User: What is the target, and where does the binder sit on it?

Expert: The target is a pentapeptide repeat-containing protein from Nostoc sp., possibly a single domain of it. The binder, a nanobody, sits against loops near the C-terminal end of that sequence. Every complex discussed here is a computed model, and every binding outcome is a prediction rather than a measurement.

User: Here is the target: MDGEELRRRYAAGEINFSGLNLSGVNISGSEPMEDVFINIDLSGINLSGANLTDTILAGANLTDANLSNTNLTGANLGQCKLIRANLSGANLTKACLDVVKFMDSDMRGAEL

And here is the starting nanobody: EVQLVESGGGLVQAGGSLRLSCVASGIVSEYSNFAWYRQPPGNERDWVATIVLSYKSYADSVKGRFTVSRDNAKNTLYLQMNSLEPEDTATYYCWDVDREIWGQGTLVTVSS

Predicted structure:
């Protein structure tokens, strides 16, 4: 599944994308190396247990998202909203967290 | 309500050091995410550094010279600036990322 397909299915009302291998996928459509940030609404998305290594989520609204036990190694989360997000057990090593909103998120057991 | 007050700016010779402080008053979460920005005279505000939990990141122009840190007991954010250059001359602002609140700024002038 590529980023455009994920965005299309989410826009159609699908929220459960748990356990998928999305490594290297540009989920948000942003181009952070070009300073282009798309503020796509992915609030409430369930990505629990997904492989999100080296993904681009930059700029996304992930308010209330379930990112528990995800592999986010090397992912770009710059400028994301992770307000009330579940990041418990997530692996965030080498992730970009520049200007990320974390208010009320669950970070228990997360690796940074 | 949260207020941010920067201090520690001043005039310094090139090659010198300054330590900026940003004191947050009001109710502040341990997950509060802060950034330092600077505004050179006649220019826009530029991102300088981010600190959230154990994560720290820096703009390329300041890597190796600037260090961001925080003292949660004092609700204080710090920016240690070493090896200052005339190009570092700017008003420095701290920014509460979650609440979108700016401090009033502190002027740093680096003379050649």
């Amino acid at each position: 599944m590529d980023g455009e397909e994920l965005r299309r299915r989410y826009a159609a009302g699908e929220i459960n994308f748990s356990g998928l291998n999305l490594s290297g996928v540009n989920i948000s459509g942003s181009e952070p190396m070009e300073d282009v940030f798309i503020n796509i609404d992915l609030s409430g998305i369930n990505l629990s247990g997904a492989n999100l290594t080296d993904t681009i989520l930059a700029g996304a609204n992930l308010t209330d998202a379930n990112l528990s036990n995800t592999n986010l190694t090397g992912a770009n989360l710059g400028q994301c909203k992770l307000i009330r997000a579940n990041l418990s057990g997530a692996n965030l090593t080498k992730a970009c967290l520049d200007v990320v909103k974390f208010m009320d998120s669950d970070m228990r057991g997360a690796e940074l | 309500e949260v207020q941010l007050v920067e201090s520690g700016g001043g005039l310094v010779q090139a090659g010198g050091s300054l330590r900026l402080s940003c004191v947050a008053s009001g109710i502040v979460s341990e997950y509060s995410n802060f950034a330092w920005y600077r505004q050179p005279p006649g220019n826009e505000r530029d991102w300088v550094a981010t600190i959230v939990l154990s994560y720290k990141s820096y703009a390329d122009s300041v890597k190796g010279r600037f260090t961001v840190s925080r003292d949660n007991a004092k609700n204080t954010l710090y920016l240690q600036m070493n090896s200052l250059e005339p190009e570092d001359t700017a008003t420095y602002y701290c920014w509460d990322v979650d609440r979108e609140i700016w401090g009033q700024g502190t002027l740093v002038t680096v003379s050649s």

How do they meet?

Expert: With each chain numbered sequentially, not by an antibody scheme, the site lies between target A95 and L112. The binder's CDR2 and framework W47 gather around target D98, with CDR2 also reaching target C96, L97, F102 and M107. CDR1 hydrogen-bonds to target V100, and CDR3 runs along target V99 to M103. Each round is compared with the baseline, the best design so far.

User: What does W95->Y do?

Expert: It is predicted to be advantageous and enters the baseline. Neither ring makes a lasting target contact from this CDR3 position, so the contacts do not explain why the smaller, more polar tyrosine is preferred.

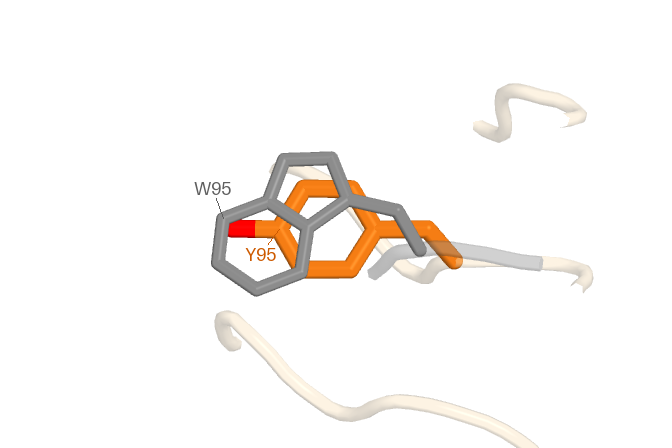
Binder W95->Y, with the old side chain gray and the new one orange; target residues, blue in close-ups, are too distant to appear here. Here and below, any dashes link polar atoms that lie close in one sampled model; the text goes by what most predictions agree on, which may be fewer bonds.

User: And binder D98->K?

Expert: Predicted binding is sharply reduced. This CDR3 aspartate rests against target K101, F102 and M103 and hydrogen-bonds to the backbone of the latter two. With lysine, no reliable binding arrangement emerges. A carboxylate can accept bonds from backbone amides, whereas lysine's side chain cannot and may also repel target K101.

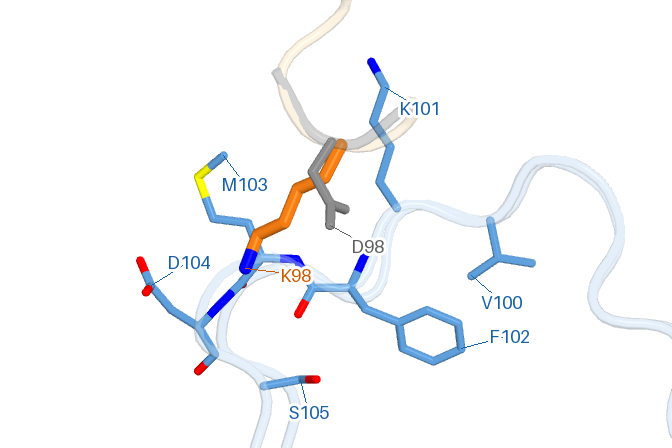
Binder D98->K, overlaid on the earlier pose beside target V100 through S105.

User: What about N33->L + T50->R?

Expert: The pair is expected to hurt badly. In CDR1, N33 hydrogen-bonds to the target V100 backbone, while T50 in CDR2 lies against target D98. The variant cannot be placed with confidence. Leucine lacks the bonding amide, and arginine may be too bulky despite its complementary charge, but their effects cannot be separated.

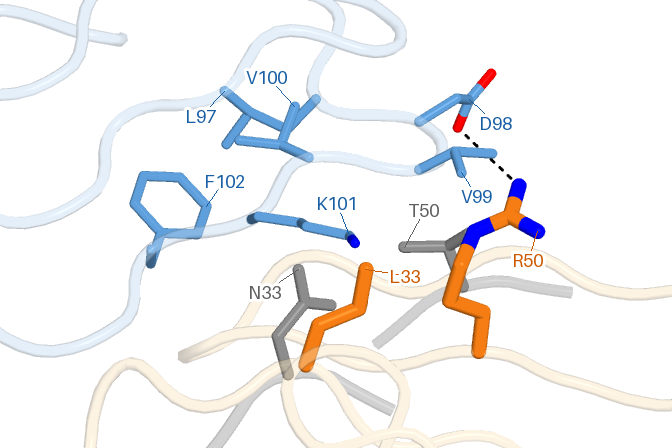
Binder N33->L + T50->R beside target L97 through F102.

User: How does V97->F + D98->F fare?

Expert: It is computed to be strongly unfavorable. Binder V97 normally touches target V99, next to the backbone bonds made by binder D98. The variant's position is uncertain, but two large rings could crowd this part of CDR3, and neither can hydrogen-bond as aspartate does.

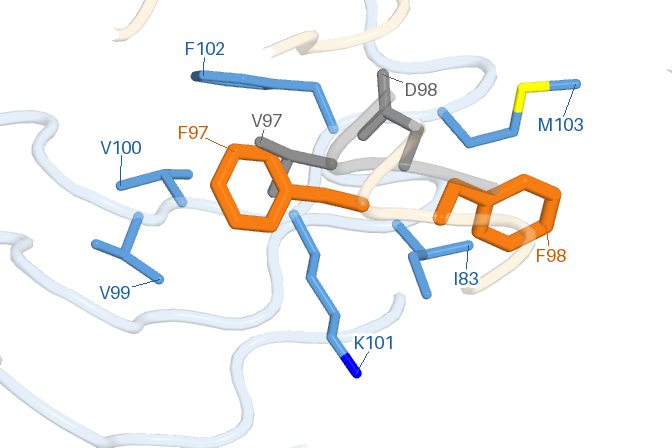
Binder V97->F + D98->F with target I83 and V99 through M103.

User: What happens with Y55->V + D98->S?

Expert: The predicted effect is strongly negative, with no dependable docking. In CDR2, Y55 lies against target C96 and L97 and hydrogen-bonds to the L97 backbone and target D98. Valine has neither its reach nor its hydroxyl, while serine is shorter than the CDR3 aspartate and uncharged. Both loops may therefore lose their hold.

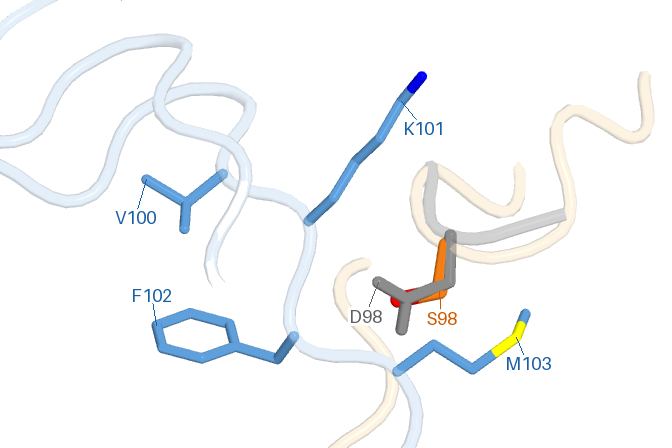
Binder D98->S, overlaid on the earlier pose near target V100 through M103.

User: And K56->I + E100->D?

Expert: Predicted binding is greatly improved, and both mutations join the baseline. Position 56 in CDR2 has no persistent target contact before or after. In CDR3, E100 forms a salt bridge with target K101, which the shorter aspartate only grazes. Binder D98 also stops resting against K101, but binder V97 gains a backbone hydrogen bond to it. That bond may be worth more than an exposed salt bridge, though neither mutation can be credited alone.

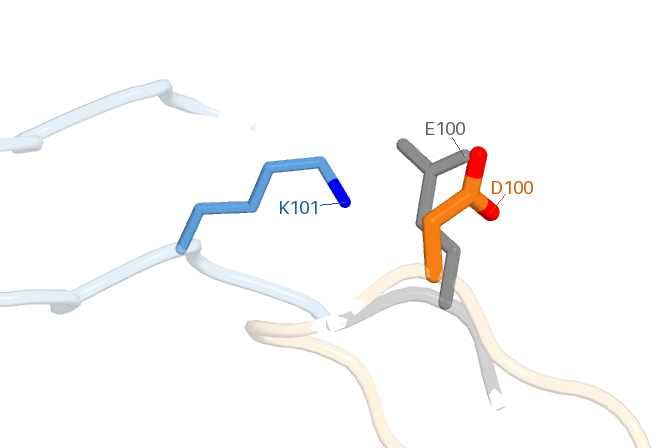
Binder E100->D beside target K101.

User: What comes of L53->D + S54->A?

Expert: This CDR2 pair is predicted to be very damaging. In the baseline, L53 leans on target L112 and S54 just brushes it; the variant has no convincing bound position. Placing a charge against a hydrophobic side chain is a plausible cost, although losing the serine could matter too.

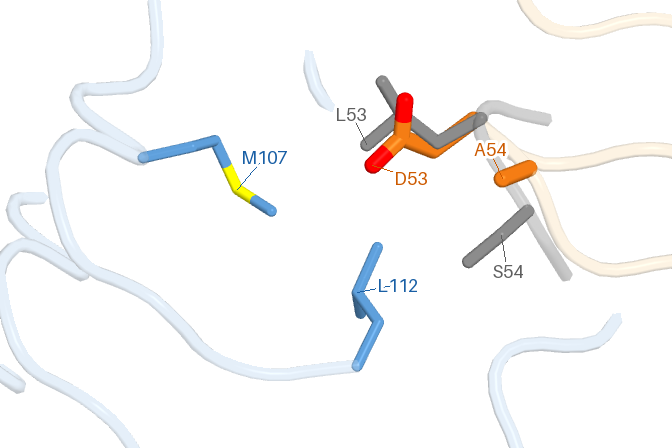
Binder L53->D + S54->A, overlaid on the earlier pose near target M107 and L112.

User: What about I56->T + Y95->W?

Expert: It is expected to hurt considerably. Binder position 56 still has no stable contact. Binder Y95 skims target V99 and K101, whereas tryptophan settles against V99, so closer contact is no guarantee of a better design. The result agrees with the first round's preference for tyrosine, but threonine may contribute, and the contacts do not account for the loss.

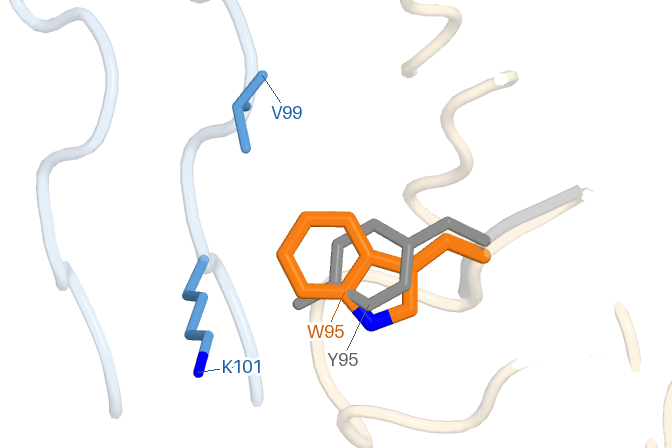
Binder Y95->W with target V99 and K101.

User: How does S57->G + D100->F turn out?

Expert: It is computed to be highly unfavorable, leaving the complex poorly defined. Glycine removes the CDR2 hydroxyl that bonds to target D98 and may loosen the loop. Phenylalanine replaces a small acid at the fringe of target K101, perhaps sacrificing charge attraction. Either could be responsible.

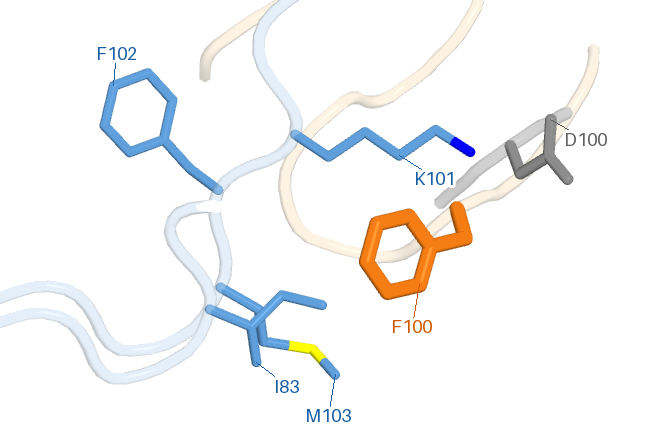
Binder D100->F with target I83, K101, F102 and M103.

User: And N33->Y + S57->T?

Expert: Predicted binding is much reduced, and the variant finds no clear placement. Binder N33 bonds to the target V100 backbone, and binder S57 to target D98. Both replacements can still form hydrogen bonds, which suggests that size and geometry matter at one or both positions.

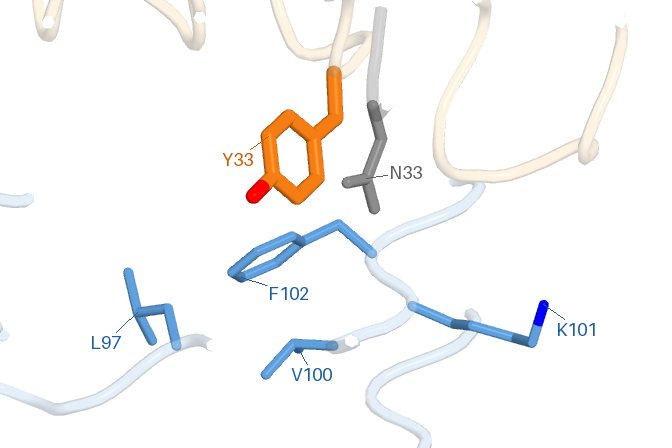
Binder N33->Y with target L97, V100, K101 and F102.

User: What does Y55->N + S57->Y do?

Expert: The predicted effect is heavily negative. Both original CDR2 residues hydrogen-bond to target D98, and Y55 also engages target C96 and L97. No trustworthy pose results from the change. Asparagine may fall short of the ring's partners, while a tyrosine at 57 may overshoot the serine's.

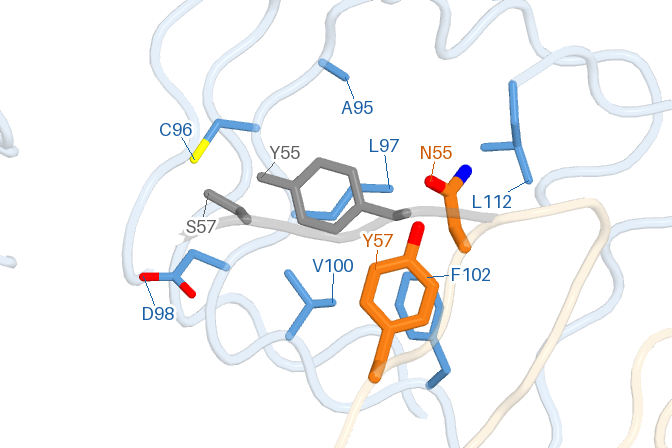
Binder Y55->N + S57->Y with target A95 through D98, V100, F102 and L112.

User: How about L53->Q + S57->V?

Expert: It is predicted to be severely damaging, with no settled binding mode. Glutamine puts a polar group where binder L53 meets target L112, and valine cannot reproduce the serine's bond to target D98. Both are reasonable explanations, but this round isolates neither.

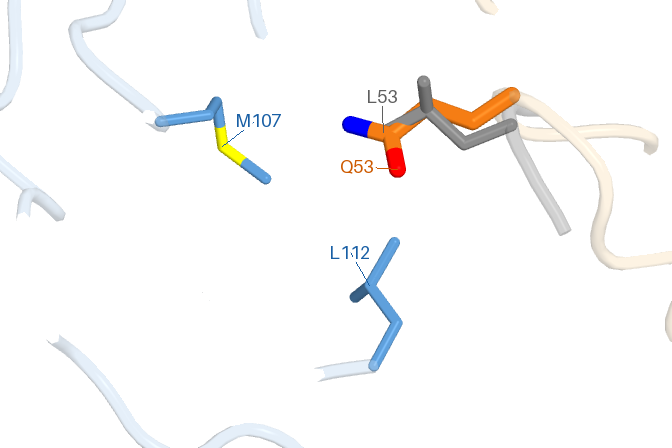
Binder L53->Q, overlaid on the earlier pose beside target M107 and L112.

User: What happens with S32->A + R99->Y?

Expert: The pair is expected to help and is carried into the baseline. In CDR3, R99 has only a glancing contact with target M103 at this stage, whereas tyrosine lies against it, a pairing that suits methionine. Position 32 in CDR1 makes no steady contact either way, yet neighboring Y31 now meets target F102 and M107 and hydrogen-bonds to the target S105 backbone. The benefit could come from either loop or both.

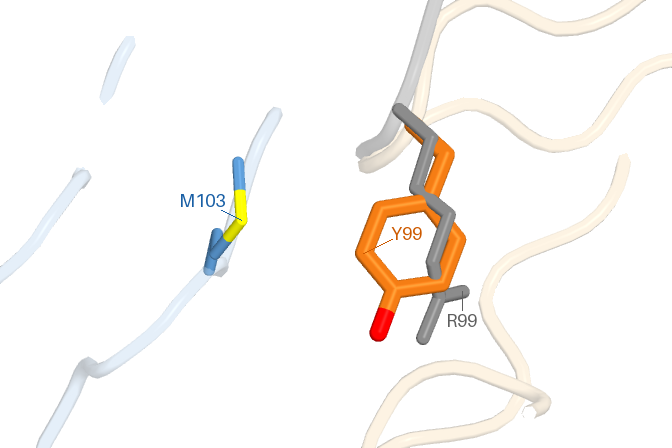
Binder R99->Y beside target M103.

User: And Y55->W?

Expert: It is computed to be strongly unfavorable. Tryptophan covers target C96, L97 and D98, but the tyrosine's hydrogen bonds to L97 and D98 disappear, and binder L53 loses touch with target M107. As a lone mutation, it suggests that aromatic bulk is insufficient here without suitably placed hydrogen bonds.

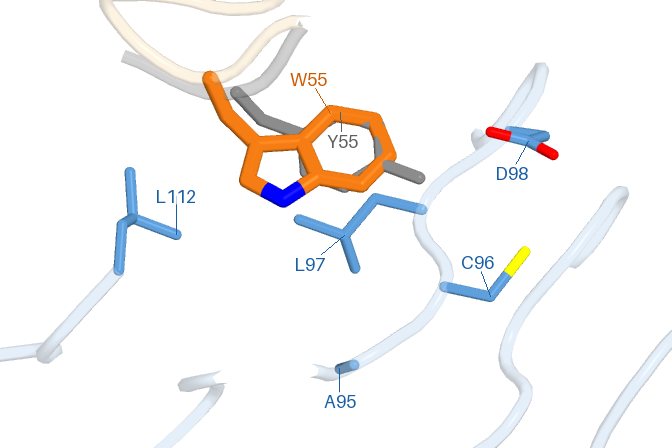
Binder Y55->W with target A95 through D98 and L112.

User: What does S54->M do?

Expert: Predicted binding is greatly reduced. The CDR2 serine lightly touches target L112, while methionine finds no consistent partner. Elsewhere, binder Y31 loses its contact with target F102 and its bond to the target S105 backbone. The longer side chain may disturb how the neighboring loops sit.

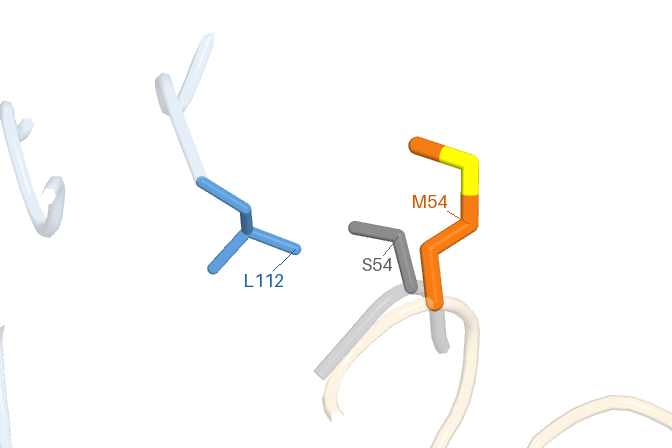
Binder S54->M near target L112.

User: And Y31->V + L53->I?

Expert: The predicted effect is negative, though less severe than in the previous round. Isoleucine keeps the leucine's contacts with target M107 and L112. Valine, however, scarcely reaches target F102 and loses the tyrosine's contact with M107 and bond to the S105 backbone. That points to binder position 31, without excluding a cost at 53.

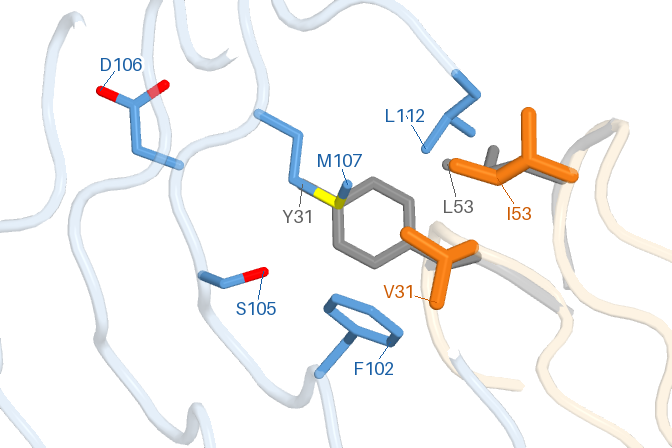
Binder Y31->V + L53->I with target F102, S105, D106, M107 and L112.

User: Which design comes out best overall?

Expert: The one carrying S32->A + K56->I + W95->Y + R99->Y + E100->D. Its predicted binding is greatly improved over the start, and its interface is modeled with confidence.

Its sequence is: EVQLVESGGGLVQAGGSLRLSCVASGIVSEYANFAWYRQPPGNERDWVATIVLSYISYADSVKGRFTVSRDNAKNTLYLQMNSLEPEDTATYYCYDVDYDIWGQGTLVTVSS

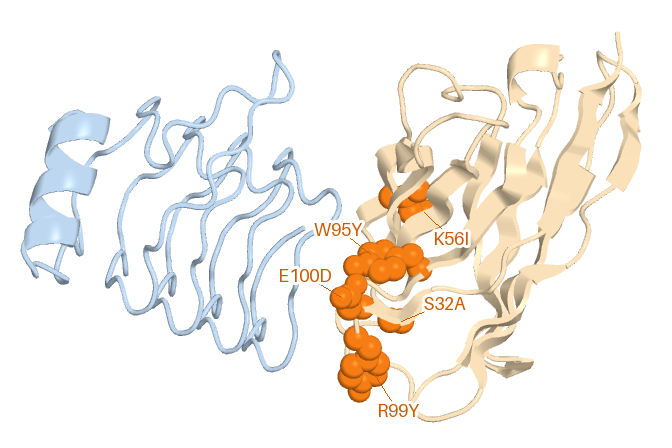
The whole final complex, with the target pale blue, the binder pale orange and side chains that differ from the start as orange spheres.

User: So what does this target want from a binder?

Expert: The predictions favor hydrogen bonds to the target's loop backbone, flanked by hydrophobic contact. The clearest cases are tyrosine at binder 55, bonding to target L97 and D98, and aspartate at binder 98, bonding to target F102 and M103. Small polar side chains also appear preferred at binder N33 and S57, facing target V100 and D98, although that evidence comes from paired mutations. Binder V97 adds a backbone bond to target K101.

Around these, the favored design places binder Y31 against target F102, S105 and M107, and binder Y99 against target M103. Aliphatic binder V52 meets target F102, binder L53 meets target M107 and L112, and binder W47 and T50 cover target D98. The predictions also favor binder S54, Y95 and the I56 and D100 pair, despite their scant direct contact.

On the binder, they argue against lysine at 98, tryptophan at 55 and methionine at 54, and more tentatively against polar residues at 53, a small side chain at 31 and extra bulk at 33, 50, 57 or 97.